# Mutating a nanobody against a Streptomyces metalloprotease

The target, a Streptomyces metalloprotease (possibly one domain of it): MPARESTAAAVDYVLSIEYDIANLSPSGGSLTITAGGPCVEDGQRDFTVNDVRDAWPSWNDRISSFQGFNTCDVNHYEHQVRNGGDTTGPKRSMTTMGDMSNKTTGLTFG

The starting nanobody, numbered sequentially along its chain like the target: QVKLEESGGGSVQAGGSLRLSCAASGHIDSIDKMGWFRQVPGKEREGVARIFISDGSTWYADSVRDRFTISQDNAKNTVYLQMNSLKLEDTAIYYCTLTRLDTGGSPRFEQVWGQGTQVTVSS

Predicted starting complex, target first:
């Protein structure tokens, strides 16, 4: 039947690229997060990574800059999303993350 | 593999109620959200409601707000759509969907669809 996002030979949409080093520098490594569709610009959450350790254990408490793509604003959480805590708030990109640098465990995209 | 099994569809008179269920089984760790889309033949699918499993946050289409309620089982493998005050225009095939974070290889969000269940509202 028809699909809202791709089902089989999926077209991957980049939601964000997360960087270990500030200023979007790839020199410390990067993490690309994708989906079968973009974020919708309606102010609503589209995707949740409750805990980066579920898929990328080496990236916990490591992100220092990021860039959103495909109309995604990205919110970075100090704790698992279910637990709340300090966040960056939704941002299209951050070249420095201040007090949240090296503290991210959860992400939401919207 | 994740499988979705919908139930609860059927026929009802306008003003009536139905409750849809969708049970997920298989590799159901790392579920991001579950929800419902509907499709009238010849038209595009539209989102109806969704719930984010991690924190219970919900969203509803304007056309169903205050009439439909999405909820999850304590076990978090089943979601329900309580549909009240049904109207003729709610007639559609209702599809359960589930989005999960694929934890193999490169991480990505993947969406799974149910087979659909018919809801028919008559006057």
């Amino acid at each position: 039947m028809p699909a809202r996002e791709s089902t089989a030979a999926a077209v991957d949409y980049v939601l964000s690229i997360e960087y270990d080093i500030a200023n979007l520098s790839p020199s410390g490594g990067s993490l690309t997060i994708t989906a079968g569709g973009p974020c919708v610009e309606d102010g609503q959450r589209d995707f949740t990574v409750n805990d980066v350790r579920d898929a990328w254990p080496s990236w916990n408490d490591r992100i220092s800059s990021f860039q959103g793509f495909n109309t995604c604003d990205v919110n970075h959480y100090e704790h698992q999303v279910r637990n709340g805590g300090d966040t960056t708030g939704p941002k299209r990109s951050m070249t420095t993350m201040g007090d949240m640098s090296n503290k991210t465990t959860g992400l939401t995209f919207g | 593999q994740v499988k979705l099994e919908e139930s609860g569809g059927g026929s009802v008179q306008a003003g009536g109620s139905l409750r849809l269920s969708c049970a997920a089984s298989g590799h159901i760790d790392s579920i991001d959200k579950m929800g419902w889309f509907r499709q009238v033949p010849g038209k595009e699918r539209e989102g109806v409601a969704r719930i984010f499993i991690s924190d219970g946050s919900t969203w509803y289409a304007d056309s169903v707000r205050d009439r439909f309620t999405i909820s999850q089982d304590n076990a978090k493998n089943t979601v329900y759509l309580q549909m009240n005050s049904l109207k003729l225009e709610d007639t559609a095939i209702y599809y359960c969907t589930l989005t999960r974070l694929d934890t193999g290889g490169s991480p990505r969000f993947e969406q799974v669809w149910g087979q659909g269940t018919q809801v028919t509202v008559s006057s």

Every structure and binding outcome here was computed, with no experimental measurement behind it.

1. The binding call for p.Pro107Gln was a predicted gain. In the nanobody's CDR3, proline had rested against the target's Leu31 and Trp56, whereas glutamine hydrogen-bonded to the backbone of target Ala55. A more flexible residue able to make polar contacts may have suited this spot better. The variant became the running best.

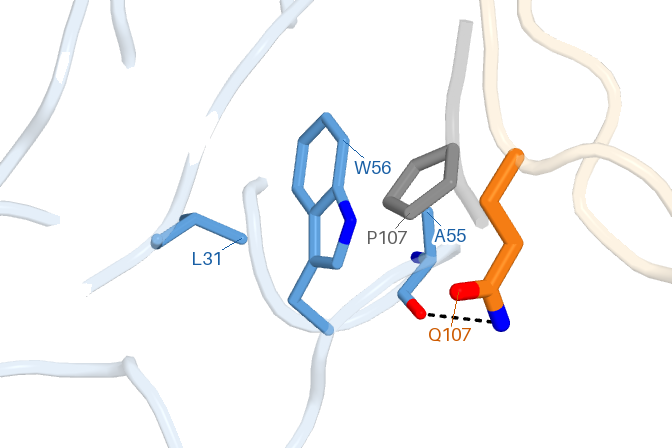
The p.Pro107Gln mutation near target Leu31, Ala55 and Trp56, with the old side chain in gray, the new one in orange and target residues in blue. In every panel, a dashed line is a polar contact in that particular model; the description keeps to bonds found in a majority of the models.

2. The p.Asp32Tyr + p.Phe52Trp + p.Phe109Asp substitutions sharply reduced predicted affinity and were discarded. The variant could not be placed reliably on the target. Binder Phe109 had sat among the target's Leu15, Ile33, Ala35, Phe47 and Val49, a greasy patch where a charge would probably be costly. The larger side chains at 32 and 52 may also have crowded target Phe47 and Thr48.

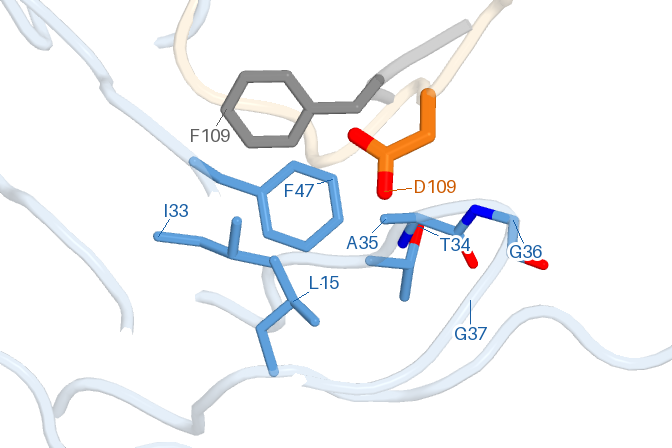
The p.Phe109Asp mutation, laid onto the earlier design's pose, near target Leu15, Ile33, Ala35 and Phe47.

3. The p.Ser54Ala + p.Ser57Met change seemed to help modelled binding. In CDR2, alanine kept serine's contact with target Asn50, while methionine lay against target Arg45, which Ser57 had only grazed. Methionine's long nonpolar chain plausibly suited arginine's hydrocarbon stem, though neither mutation was tested alone. Both entered the running best.

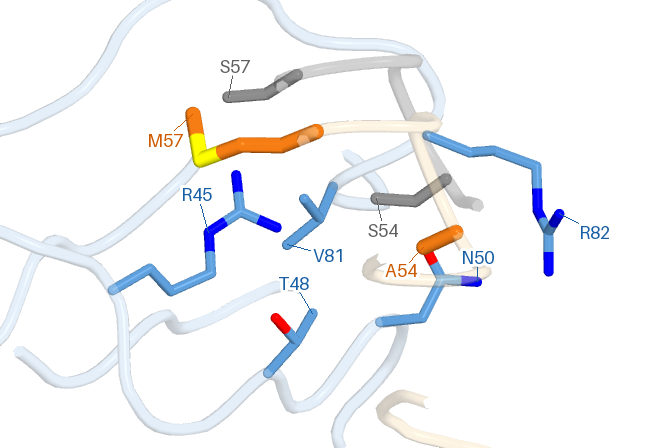
The p.Ser54Ala + p.Ser57Met mutations near target Arg45, Asn50 and Arg82.

4. With p.Asp102Pro + p.Thr103Ser applied, predicted binding stayed about flat. CDR3 position 102 made no lasting contact either way, and serine gave up threonine's packing on target Asp54 and Ala55. The pose shifted, and binder Phe52 regained contact with target Phe47, perhaps offsetting the loss. The running best was unchanged.

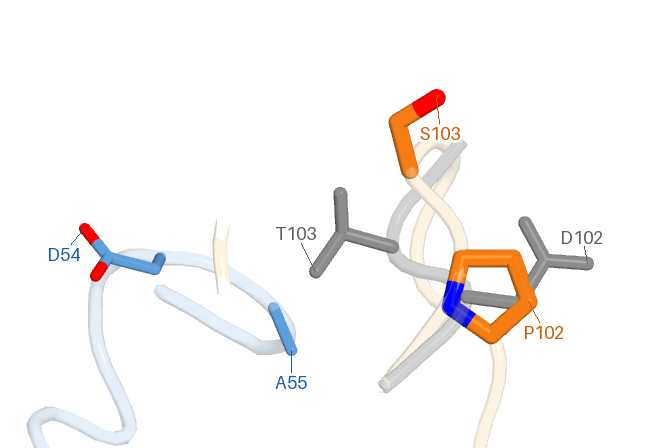
The p.Asp102Pro + p.Thr103Ser mutations near target Asp54 and Ala55.

5. For p.Ser30Val + p.Asp102Pro + p.Thr103Ser, the computed call was a gain. Valine in CDR1 packed against target Asp54 and Ala55, where Ser30 had hardly reached, taking over the surface that Thr103 left. Binder Ser106 also gained a backbone hydrogen bond to target Trp56. Since the other two mutations had been neutral together, valine appeared to make the difference in this background. All three joined the running best.

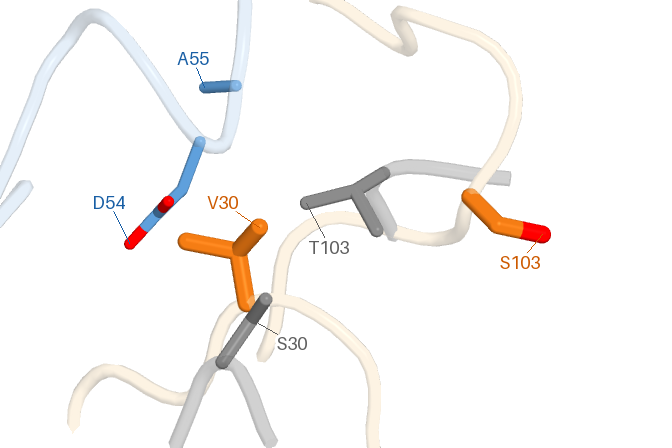
The p.Ser30Val and p.Thr103Ser mutations near target Asp54 and Ala55.

6. The p.Arg50Tyr + p.Leu101Gly substitutions were roughly neutral for predicted affinity and were not kept. Tyrosine in CDR2 lost arginine's salt bridge to target Asp46 and its hydrogen bond to the Arg45 backbone, and glycine in CDR3 lost leucine's contact with target Trp56. The loop may have compensated: binder Pro102 now met Trp56, and Gly104 bonded backbone to backbone with target Asp54.

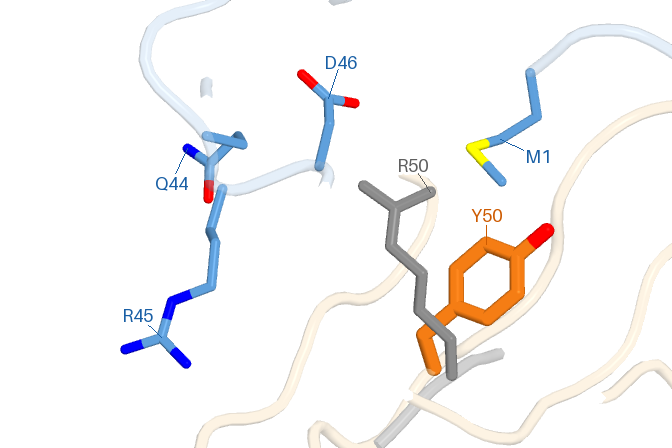
The p.Arg50Tyr mutation near target Gln44, Arg45 and Asp46.

7. The p.Val30Tyr + p.Met57Ser change seemed to hurt modelled binding badly, so the running best stood. Tyrosine touched target Asp54 and hydrogen-bonded to its backbone but lost valine's contact with Ala55. Returning binder position 57 to serine removed most of the packing on target Arg45. Either loss of nonpolar contact could have outweighed the new bond.

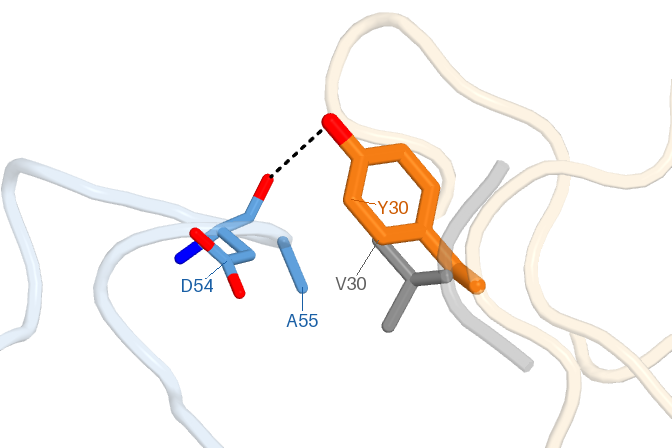
The p.Val30Tyr mutation near target Asp54 and Ala55.

8. Applying p.Val30Asp + p.Ser106Val sent predicted binding far down, and the variant was dropped. Aspartate replaced valine's snug contact with a negative charge beside the target's own Asp54, a likely source of repulsion. In CDR3, Val106 also lost the backbone hydrogen bond that serine had made to target Trp56.

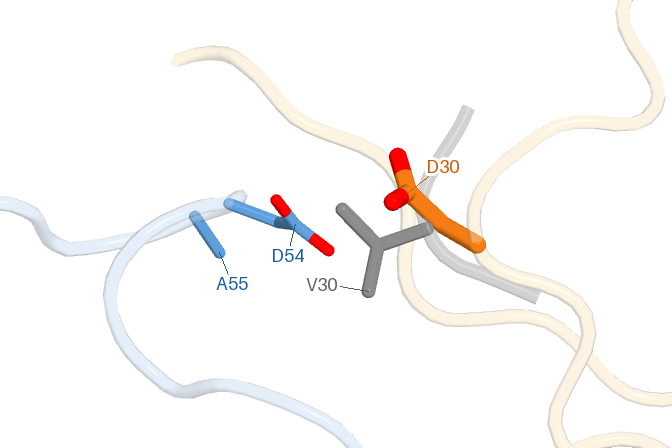
The p.Val30Asp mutation near target Asp54 and Ala55.

9. The call for p.Arg50Ile + p.Phe52Val + p.Arg108Tyr was a large predicted loss, and none was kept. Isoleucine lost the bonds to target Arg45 and Asp46. Valine touched only target Thr48, where the phenylalanine ring had spanned Arg45, Asp46 and Phe47. In CDR3, tyrosine traded the salt bridge with target Asp12 for packing on Val11 and Ala35. Because variant 6 had tolerated losing Arg50, suspicion fell more on positions 52 and 108.

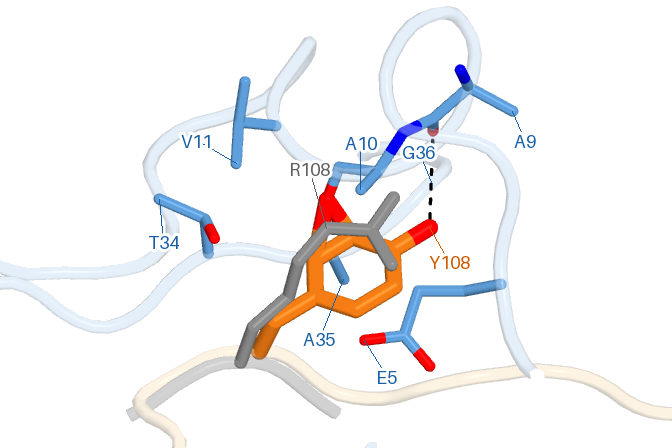
The p.Arg108Tyr mutation near target Val11, Thr34 and Ala35.

10. The p.Trp59Leu + p.Gln107Val + p.Arg108Leu substitutions greatly reduced computed affinity and were set aside. Leu59 in CDR2 still touched target Gln44, with a smaller side chain. Val107 kept the backbone pairing with target Thr34, but lost the Leu31 contact and the hydrogen bond to the Thr32 backbone that glutamine had by now acquired. Leu108 could not bridge to target Asp12. Replacing polar partners with hydrocarbon probably contributed.

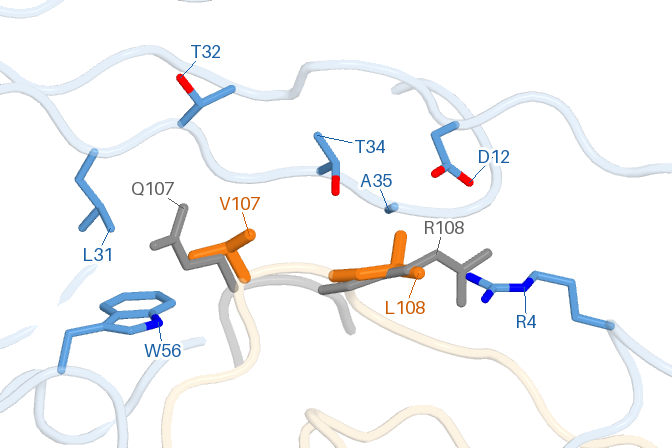
The p.Gln107Val + p.Arg108Leu mutations near target Asp12, Thr32, Thr34 and Trp56.

11. The p.Asp55Val change, on its own, seemed to do heavy damage to predicted binding and was rejected. This CDR2 aspartate had formed a salt bridge with target Arg45, while valine packed against target Val81 and Arg82. With arginines on both sides, the site apparently valued a negative charge above extra nonpolar contact.

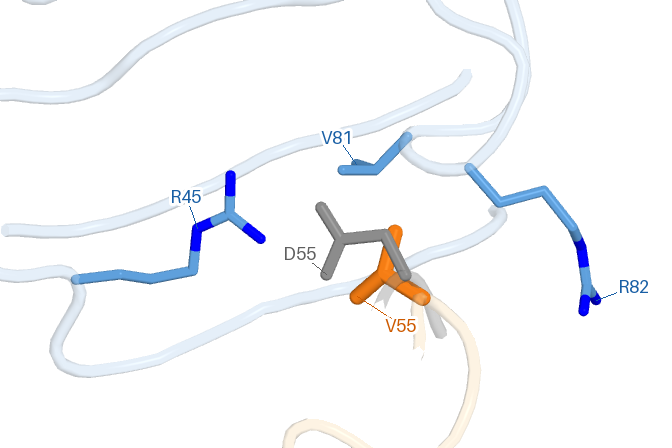
The p.Asp55Val mutation near target Arg45, Val81 and Arg82.

12. With p.Gly105Ser + p.Gln107Pro applied, modelled binding went down, and the running best stayed in place. Binder positions 105 and 106 both lost their backbone hydrogen bonds to target Trp56. Proline rested on target Ala55 and Trp56 but lost glutamine's bonds to Thr32 and Thr34. Proline has no backbone NH to donate, and serine is less flexible than glycine, so either may have disturbed the loop's fit.

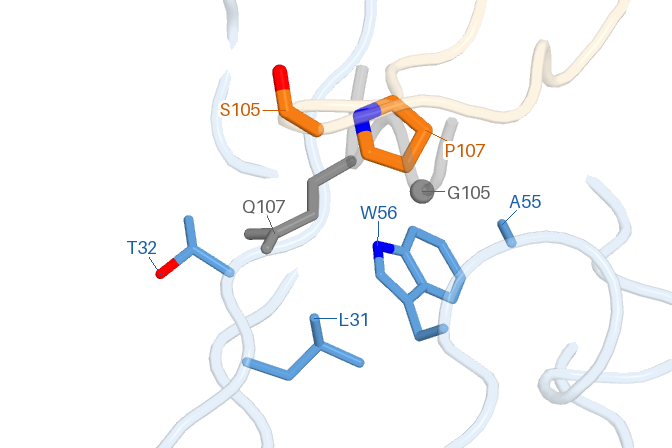
The p.Gly105Ser + p.Gln107Pro mutations near target Thr32, Ala55 and Trp56.

13. The predicted call for p.Asp32Glu + p.Trp59Arg + p.Leu101Pro was a steep loss, so nothing was carried forward. Glutamate in CDR1 kept aspartate's contacts with target Phe47 and Thr48. Arginine added salt bridges to target Asp42 and Asp46, plus hydrogen bonds to Gln44 and the Arg45 backbone. Pro101 left target Trp56, as did binder Gln107, which also lost its bond to Thr32. CDR3 formed new contacts too, so the interface did not clearly explain a drop this large.

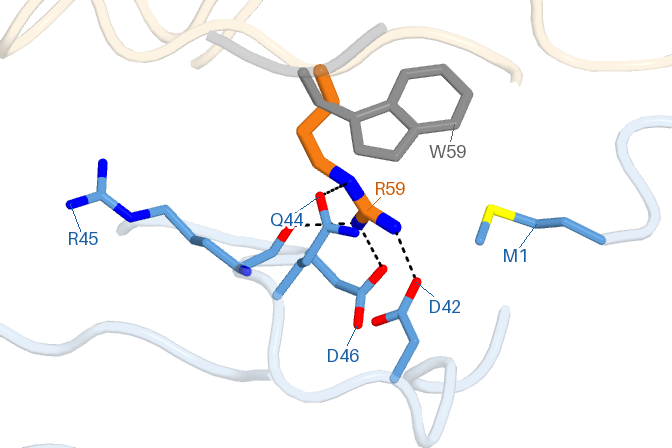
The p.Trp59Arg mutation near target Asp42, Gln44, Arg45 and Asp46.

14. The p.Asp55Leu + p.Thr99Ile + p.Gln107Glu substitutions cut predicted affinity severely and were discarded. No trustworthy pose emerged. Leucine removed the charge that had paired with target Arg45, which by analogy with variant 11 may have been enough. Glutamate also put a charge where glutamine had lain against target Leu31 and Trp56, while Thr99 in CDR3 had only brushed target Phe47.

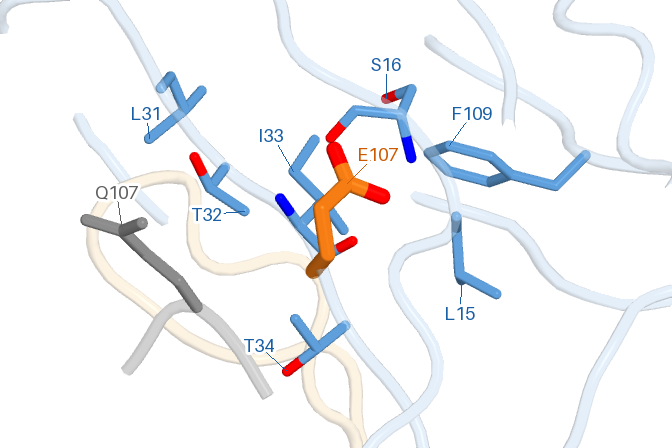
The p.Gln107Glu mutation, laid onto the earlier design's pose, near target Leu31, Thr32 and Thr34.

15. The p.Arg50Ser + p.Asp55Glu + p.Arg108Lys change seemed to hurt computed binding a great deal and was not retained. Glu55 and Lys108 preserved the salt bridges to target Arg45 and Asp12, respectively. Ser50 lost arginine's bonds to target Arg45 and Asp46, but so had tyrosine in variant 6. The contacts left the size of the loss unexplained, although side-chain length and shape may have mattered alongside charge.

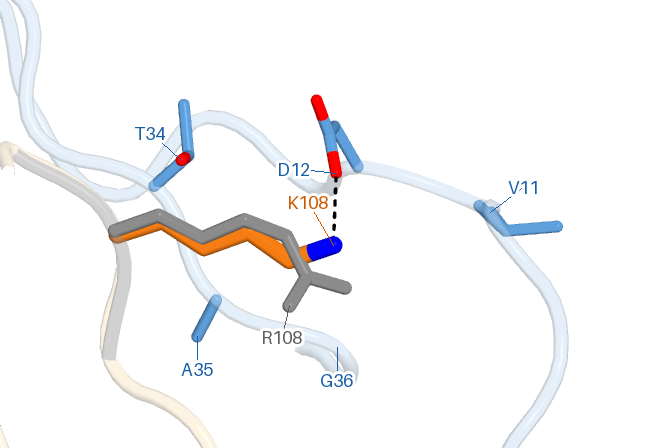
The p.Arg108Lys mutation near target Asp12, Thr34 and Ala35.

16. Applying p.Val30Leu + p.Phe52Leu + p.Thr99Asp drove predicted binding far down, leaving the running best unchanged. The model found no dependable binding arrangement, so any cause was speculative. Leucine may have fitted poorly in valine's place by target Asp54 and Ala55, position 52 lost its flat ring, and Asp99 introduced a charge near target Phe47.

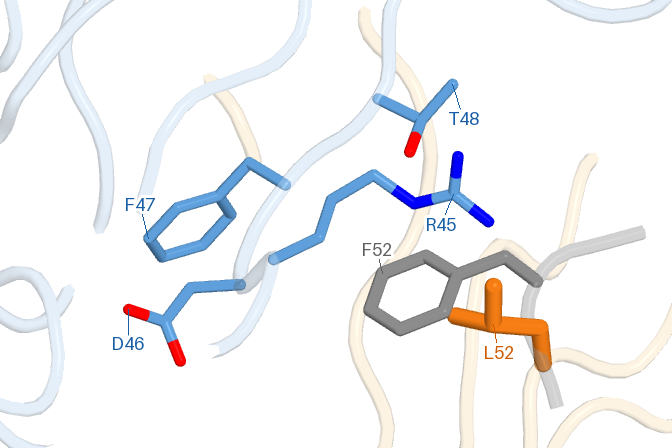
The p.Phe52Leu mutation near target Arg45, Asp46, Phe47 and Thr48.

The best design overall was variant 5, carrying p.Ser30Val + p.Ser54Ala + p.Ser57Met + p.Asp102Pro + p.Thr103Ser + p.Pro107Gln. It had a confidently modelled interface and was predicted to bind far better than the starting nanobody.

Its sequence: QVKLEESGGGSVQAGGSLRLSCAASGHIDVIDKMGWFRQVPGKEREGVARIFIADGMTWYADSVRDRFTISQDNAKNTVYLQMNSLKLEDTAIYYCTLTRLPSGGSQRFEQVWGQGTQVTVSS

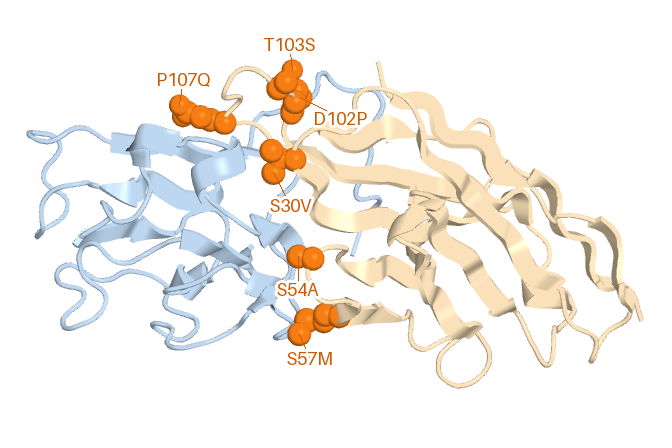
The final complex, with the target in pale blue, the binder in pale orange and the side chains that differ from the start as orange spheres.

In CDR3, the predictions favored a large hydrophobic side chain, Phe109, in the target's patch around Leu15, Ile33 and Phe47. Beside it, binder Gln107 bonded to the backbone of target Thr32 and Thr34, Arg108 paired with target Asp12, and the small Gly105 and Ser106 bonded to target Trp56. In CDR2, they favored Asp55 opposite target Arg45, with Met57 against the same arginine and the Phe52 ring across target residues 45 to 47. In CDR1, they favored compact, nonpolar Val30 on target Asp54 and Ala55, while Asp32 and Lys33 bonded to the backbone of target Thr48 and Asp46. Binder Arg50 and Leu101 appeared more negotiable, at least when changed together.

The clearest change to avoid was a nonpolar replacement for binder Asp55. Variants also fared poorly in the predictions with a charge at binder position 109, an acidic or bulkier residue at 30, proline at 107, or substitutes for Phe52 or Arg108. Most of that evidence came from combined mutations, so it points to risks without establishing individual causes.